The target was a FAS1 domain-containing protein.

Target sequence: MMDQDTTTEYASTDEMSTDTAMDTQEPVTVIAAAEEAGQFTTLIAALNAAGLTQTLEGEGPYTIFAPTDAAFDQLPEGTLDELMKPENQGRLTEILTFHVIPGEVTAGDIASAQADTEKESLEGEKLMIKVIDGKVEVNNATVTSTDIQAGNGVIHVIDTVLIPETSA

Starting minibinder sequence: DEEDDAEDQRIFRRAFKKLLRILRRVQKKLENGEDLDDLVIEAENLLKDVLKKVKNPKIKKKALRVFKIAIYVIKYKAEELKSS

Here is the predicted structure of the unmutated complex.
């Protein structure tokens, strides 16, 4: 009898969910889409910690080149420890915003361009988008899945964390 | 083996969702100029719990990475708040 009361919080959490929208509709935001996908926990924690989710939950549209948790595993040992030093606080934000393009850039947009495309990131430096041998590349990263749709933008999955040249 | 890894992933994912709620509360407290020390402790305790329960080394590594980023930034913001 008493044990059932502890599950009430789960029901409340479910009620706050937009699962109904997920069954027939895309997630409201790129952040919600990335959370739903489940393979971007490092990115999402970093975005939240940097205070960027409030921006990315806005109207957009936004395009995120989202590195997977596996992509973060491939960073050189000590890279994240270095970024977490107090003197490098702004560098984390620069790296995160380098993954974001204001505006919607779909796989179709990239294909129709027929040539290398430069898109200015939220950070300010440009991302170079190429199609090589039928694969989309962003700087030195390969896009492994395109066009994860959300109400305020689109996510493209990448296999490598993008580092701006000013932060390299 | 596979069932243990699936359980470890569920443990991590529950903790990750709790961490996201902590991070949202951090943002609200920052807007109000409120102290963050209780949230740092909460995130640290959550990480300790995950590391006790999770056995898979890859999931442990991910948990450490995810939580260290969050805890570090919360601590930095907490110190900035005290300095102002």
């Amino acid at each position: 009898m008493m044990d059932q009361d502890t599950t009430t919080e789960y029901a409340s959490t479910d009620e706050m969910s937009t699962d109904t929208a997920m069954d027939t509709q895309e997630p409201v935001t790129v952040i919600a889409a990335a959370e739903e996908a489940g393979q971007f926990t490092t990115l999402i924690a970093a975005l939240n910690a940097a205070g960027l989710t409030q921006t990315l939950e806005g109207e957009g549209p936004y395009t995120i080149f989202a590195p997977t948790d596996a992509a973060f595993d491939q960073l050189p040992e000590g890279t994240l420890d270095e970024l977490m030093k107090p003197e490098n606080q702004g560098r984390l934000t620069e790296i995160l915003t380098f993954h974001v393009i204001p505006g919607e850039v779909t796989a179709g947009d990239i294909a129709s361009a027929q040539a290398d495309t430069e898109k200015e990131s939220l950070e300010g430096e440009k991302l170079m988008i190429k199609v090589i041998d039928g694969k989309v590349e962003v700087n030195n990263a390969t896009v492994t899945s395109t066009d994860i749709q959300a109400g305020n933008g689109v996510i493209h999955v990448i296999d490598t964390v993008l580092i701006p040249e000013t932060s390299a | 083996d596979e069932e243990d890894d699936a359980e470890d992933q569920r443990i991590f994912r529950r903790a990750f969702k709790k961490l996201l709620r902590i991070l949202r509360r951090v943002q609200k407290k920052l807007e109000n100029g409120e102290d963050l020390d209780d949230l740092v402790i909460e995130a640290e305790n959550l990480l300790k719990d995950v590391l006790k329960k999770v056995k898979n080394p890859k999931i442990k590594k991910k948990a450490l990475r995810v939580f260290k980023i969050a805890i570090y930034v919360i601590k930095y913001k907490a110190e900035e708040l005290k300095s102002s």

Nothing was measured in the laboratory; every structure and every effect on binding described here was predicted by a model.

Swapped into the starting design, K77R was predicted to boost binding to the target. The original lysine, on helix 3 of the binder, only grazed target A49, whereas the arginine formed a hydrogen bond to that residue's backbone. Both side chains are positive, so the gain probably came from arginine's longer reach and its broad array of donors, which suit an exposed backbone carbonyl. Elsewhere, binder R24 gained a salt bridge with target E57, and binder I69 settled against target L80. This variant became the incumbent, the best design so far and the base for further mutations.

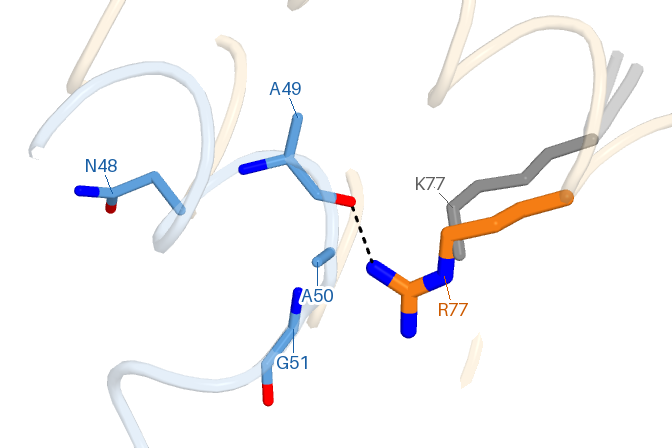
K77R beside target N48, A49, A50 and G51, with the old side chain in gray, the new one in orange and the target's residues in blue. These views use one predicted model apiece and draw its polar contacts as dashes; the description keeps to bonds found in a majority of the models.

When the binder underwent V66A, its complex with the target was expected to form less readily than the incumbent's. The valine on helix 3 had rested against target T41 and T42, while alanine made only glancing contact with those threonines and with A45. The new contacts of binder R24 and I69 also disappeared. Alanine was probably too short to fill the space over the threonine pair, and the incumbent stayed.

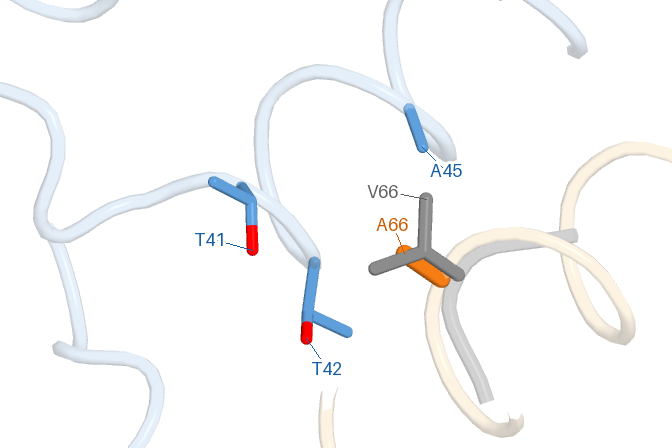
V66A with target T41, T42 and A45.

With K62R/I74L, predicted binding came out far weaker than for the incumbent. Both mutations lay on helix 3. Arginine at 62 kept the lysine's packing against target D69 and added a salt bridge with target D73, while neither isoleucine nor leucine at 74 held a lasting contact with the target. Binder R24 gained a salt bridge with target E35, but binder R77 lost its hydrogen bond to the backbone of target A49. That loss may have contributed, although the contacts did not explain so large a setback, and neither mutation could be blamed alone. Extra salt bridges did not guarantee a better design.

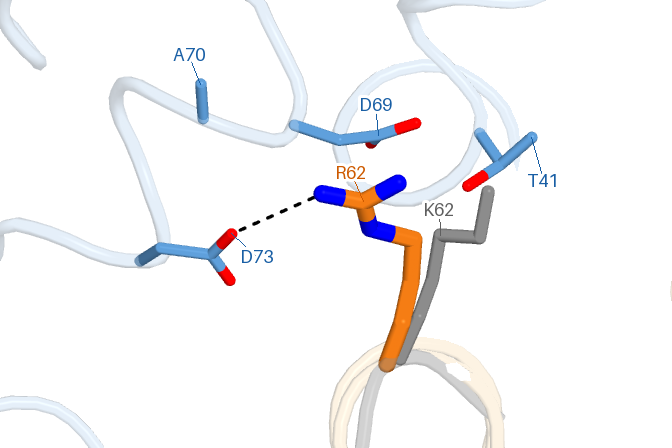
K62R with target T41, D69, A70 and D73.

As a result of F16N/V66D, much of the computed affinity for the target was lost. In the incumbent, F16 on helix 1 lay across target T41, I44 and A45, and binder V66 covered target T41 and T42. The variant could not be placed reliably on the target, so its contacts were unknown. Exchanging an aromatic ring for a small amide presumably removed nonpolar packing, and aspartate would have brought a charge that is costly to strip of water. Either change, or both, could have done the damage.

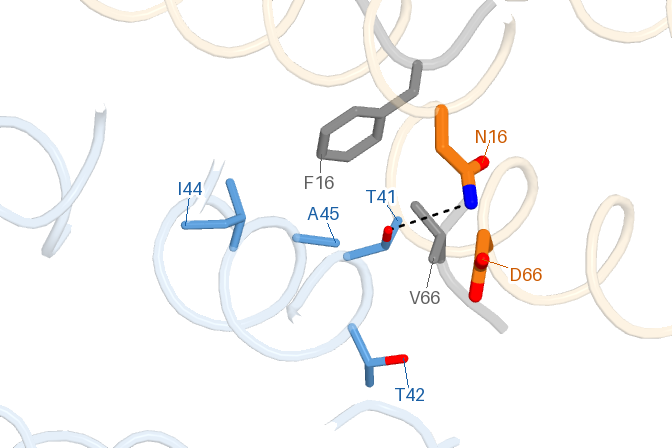
F16N and V66D with target T41, T42, I44 and A45.

Introduced into the incumbent, F16S/L23I severely impaired modelled binding. These helix 1 positions had covered adjoining stretches of one target helix, F16 meeting target T41, I44 and A45, and L23 meeting target A45, N48 and A49. Again no trustworthy arrangement of the complex emerged. Serine offers little of a phenyl ring's surface, and isoleucine branches closer to the backbone than leucine, which alters its fit. The loss of binder F16 was common to this variant and the previous one, suggesting that the ring mattered, though it was never replaced alone.

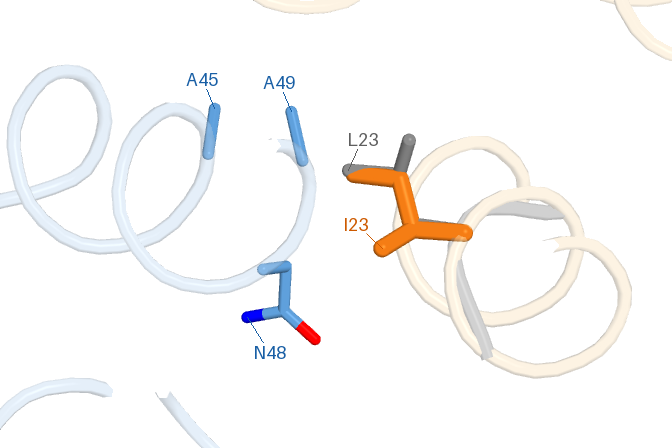
L23I with target A45, N48 and A49, the variant superimposed on the earlier design's pose.

Once the binder carried L20Q/R77E, the complex was predicted to form far less readily. Leucine at 20, on helix 1, had packed against target E35, I44 and N48; glutamine traded that packing for a hydrogen bond to E35. Glutamate at 77 made no stable contact with the target, and its carboxylate could not donate the hydrogen bond that arginine had given to the backbone of target A49. The new polar contact was apparently poor compensation for the combined losses.

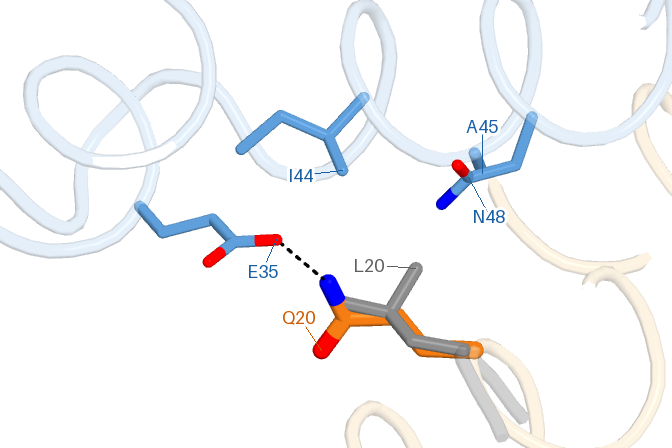
L20Q with target E35, I44, A45 and N48.

With K61R/A70G, computed binding was weaker than the incumbent's. On helix 3, K61 had brushed target D73 and binder A70 had brushed target A49, and neither replacement kept a steady contact. Binder K62 gained a salt bridge with target D69 and binder I69 reached target A45, but binder L20, L23 and R65 lost their packing against target N48, A49 and F72, respectively. Glycine tends to destabilize a helix, which might have loosened the surrounding interface, although its effect was not separated from that of K61R.

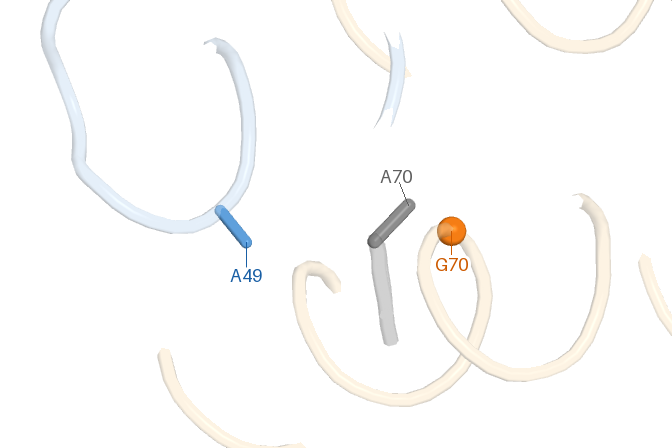
Binder mutation A70G with target A49.

As a result of Y72L, predicted affinity fell. The tyrosine on helix 3 had done two jobs, lying against target M84 and hydrogen bonding to the backbone of target M84 and K85. Leucine preserved the packing but had no hydroxyl for the hydrogen bonds. Binder K62 gained its salt bridge with target D69, while binder L20 parted from target N48 and binder R24 from target E57. This single mutation suggested that a nonpolar side chain alone could not match tyrosine's ring and polar tip at this site.

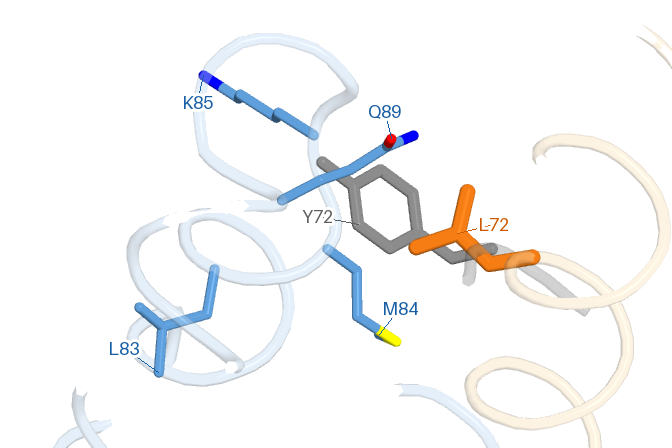
Y72L with target L83, M84, K85 and Q89.

Swapped into the incumbent, R13Y/A70N was predicted to weaken binding greatly. R13, on helix 1, had only skimmed target E35 and G38; tyrosine hydrogen bonded to the E35 backbone and leaned on G38. At binder position 70, alanine's faint contact with target A49 gave way to an asparagine that pressed against target A45 and bonded to its backbone. However, the whole binder shifted. Its K62 paired with target D69 and its V66 met target A45, but its L20, L23 and R65 came away from target N48, A49 and F72, respectively. One reading was that a larger residue at 70 displaced the binder, so that local gains cost the overall fit, though the tyrosine could also have contributed.

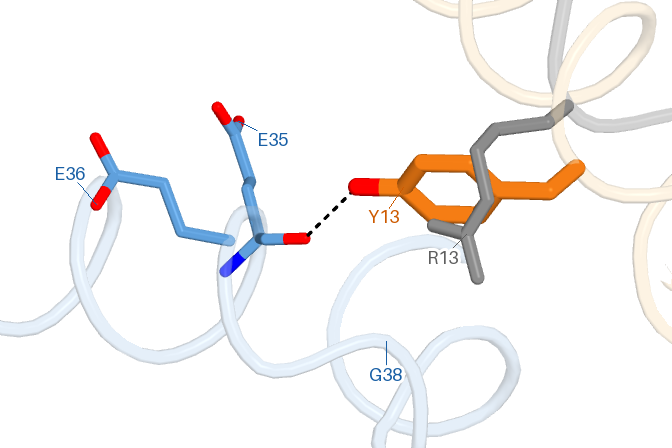
R13Y with target E35, E36 and G38.

When the binder underwent R24K/E31A, the modelled complex formed less readily. On helix 1, R24 had made a salt bridge with target E57, and E31 a hydrogen bond to target Q54. Neither replacement engaged the target consistently. Lysine kept the charge but may have lacked the reach, and alanine had no polar group to offer. How the cost divided between them was unresolved.

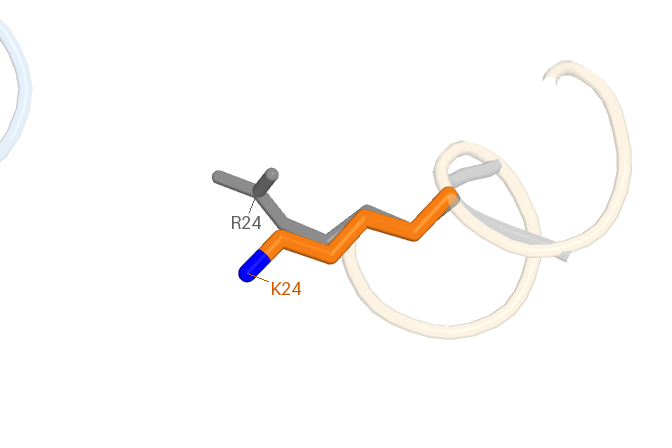
R24K, with the old binder superimposed on the new pose and no target residue near enough to be drawn.

With R13S, predicted binding came out about equal to the incumbent's. The arginine's marginal contacts with target E35 and G38 vanished, and serine made no lasting ones in their place. A long, charged side chain therefore seemed dispensable at this edge of the interface. The mutation was not carried forward.

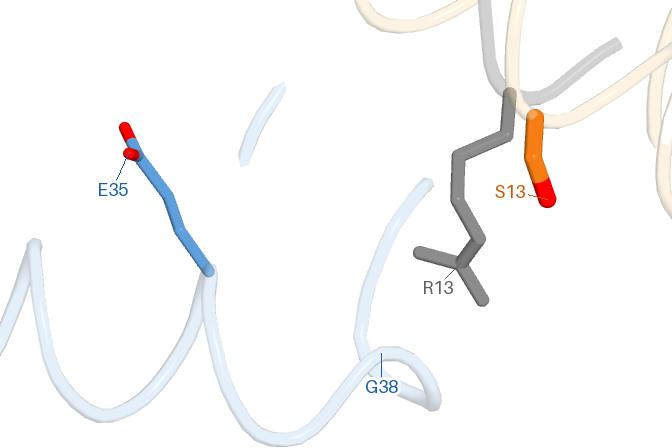
R13S with target E35 and G38.

V66Y cost the binder a large part of its predicted affinity. Valine had fitted against target T41 and T42, but with tyrosine no dependable binding arrangement was found. The ring was probably too bulky for the space. Taken with V66A, this suggested a position with a narrow tolerance for size, where both trimming and a large expansion were penalized.

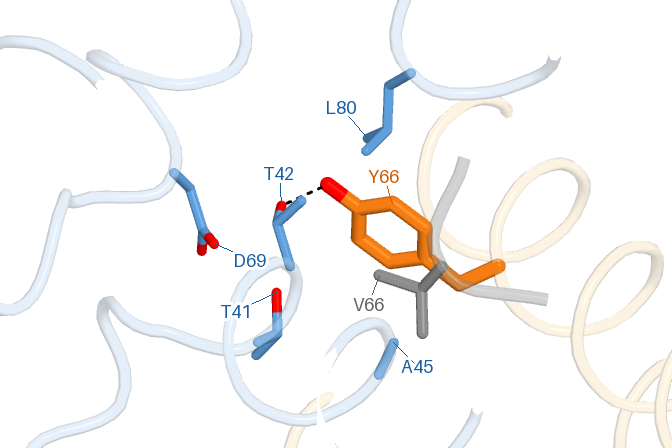
V66Y with target T41, T42, A45, D69 and L80.

Placed in the incumbent, L23K impaired computed binding. Leucine had covered target A45, N48 and A49, whereas lysine retained only N48, and the binder moved on the target. Binder R13 bonded to the backbone of target E36, and binder K62 and I69 picked up target D69 and A45, respectively. Against that, binder L20 lost target I44 and N48, and binder R24 lost target E57. The target's alanines offer a charged group nothing to pair with, which probably explained the preference for leucine.

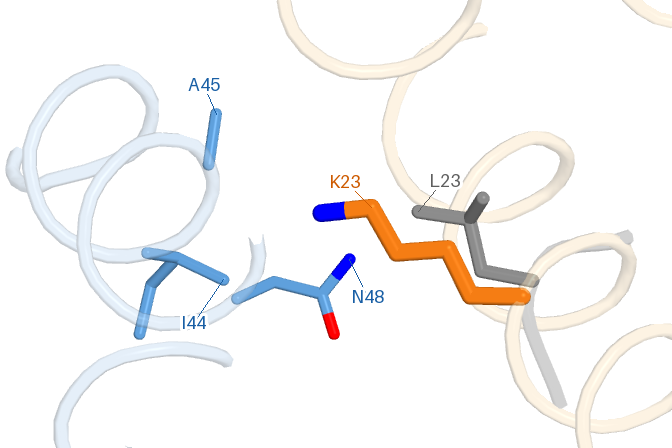
L23K with target I44, A45 and N48, the old binder superimposed on the new pose.

When the binder took on V66N/V73L, its complex with the target was expected to form more readily. Asparagine at 66 still packed against target T42 and now hydrogen bonded to both T41 and T42. It is close to valine in size, and its neutral amide suits threonine hydroxyls. Farther along helix 3, valine at 73 had contacted only target A49, while the longer leucine spread over target A46, A49, A50 and L92, a nonpolar patch. Binder K62 also gained the salt bridge with target D69, and binder I74 came to rest on target A49. Both mutations made chemical sense, but neither was tested alone, so the credit belonged to the pair. They joined K77R in the new incumbent.

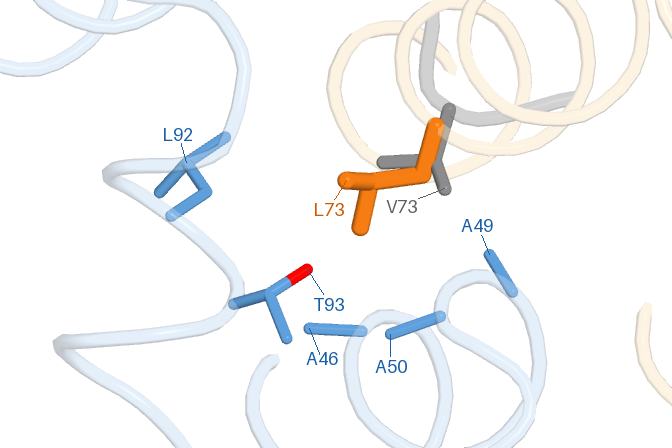
V73L with target A46, A49, A50, L92 and T93.

With E31S, modelled binding was roughly level with that of the new incumbent. In this background the glutamate on helix 1 hardly reached target Q54, and serine had no persistent contact, so there seemed to be little to lose. The incumbent kept E31.

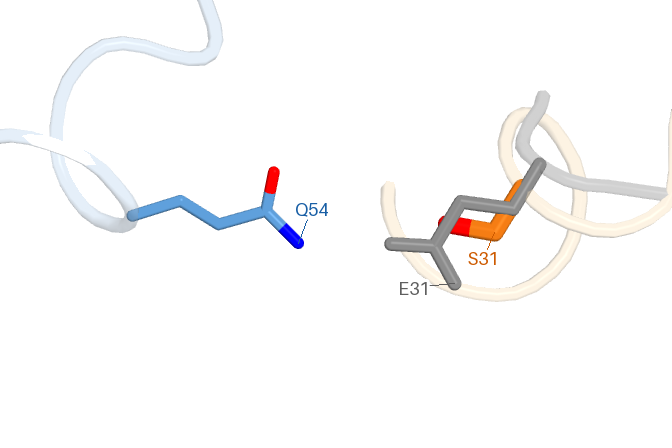
E31S with target Q54.

As a result of R13W, predicted affinity was neither appreciably gained nor lost. Tryptophan packed against target G38 and T41, which arginine had touched only lightly, yet the added contact brought no clear benefit and was not kept. Since position 13 tolerated both serine and tryptophan, A70N became the likelier cause of the R13Y/A70N result, though this remained an inference.

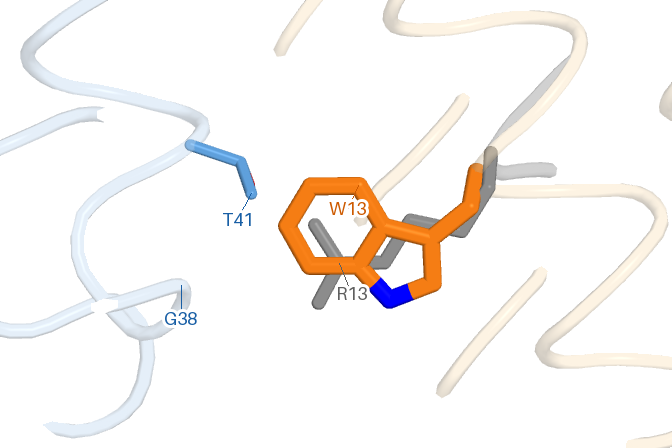
R13W with target G38 and T41.

The best design overall was V66N/V73L/R77-bearing, that is, the starting sequence with V66N/V73L/K77R. It was predicted to bind far better than the starting minibinder, and its interface was modelled with confidence.

Final sequence: DEEDDAEDQRIFRRAFKKLLRILRRVQKKLENGEDLDDLVIEAENLLKDVLKKVKNPKIKKKALRNFKIAIYLIKYRAEELKSS

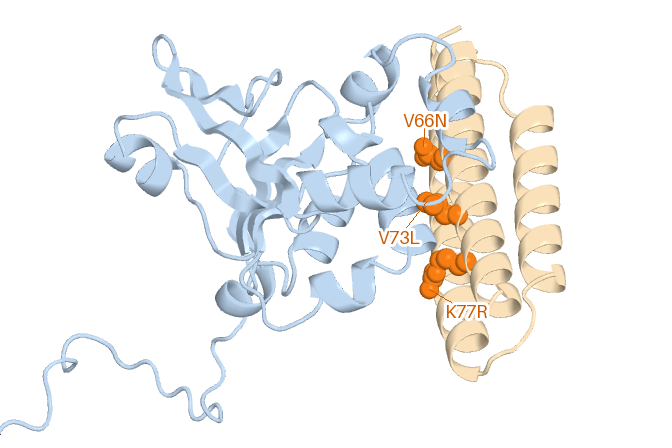
The whole final complex, with the target in pale blue, the binder in pale orange and the side chains that differ from the start as orange spheres.

The predictions favored a binder that covered the target's helical stretch from T41 to A50 with mostly nonpolar side chains. On binder helix 1, this meant aromatic F12 and F16 over target T41, with F16 also on target I44, and leucines at 20 and 23 across target I44, A45, N48 and A49. On helix 3, it meant I69 against target A46 and L80, and L73 reaching toward target L92, together with a medium-sized, neutral residue at 66. In the best design that residue was an asparagine bonded to the target's threonine pair.

Around this core, the favored design matched positive side chains to target aspartates: binder K62, R65 and K68 paired with D69, D73 and D81, respectively, although none was tested by a single mutation. Arginine was preferred at binder position 77, where it bonded to the backbone of target A49. Tyrosine was preferred to leucine at 72; in the final complex it lay against target M84 and L92 without its earlier hydrogen bonds, so the ring itself may have mattered. Binder positions 13 and 31 left room for variation.

The changes to avoid, on these predictions, were a very small or very bulky residue at binder position 66 and a lysine at 23. With less certainty, because they came in pairs of mutations, so were small polar residues at 16, glutamine at 20, acids at 66 or 77, and glycine or asparagine at 70. Added contacts were not favored when they came at the expense of the central packing.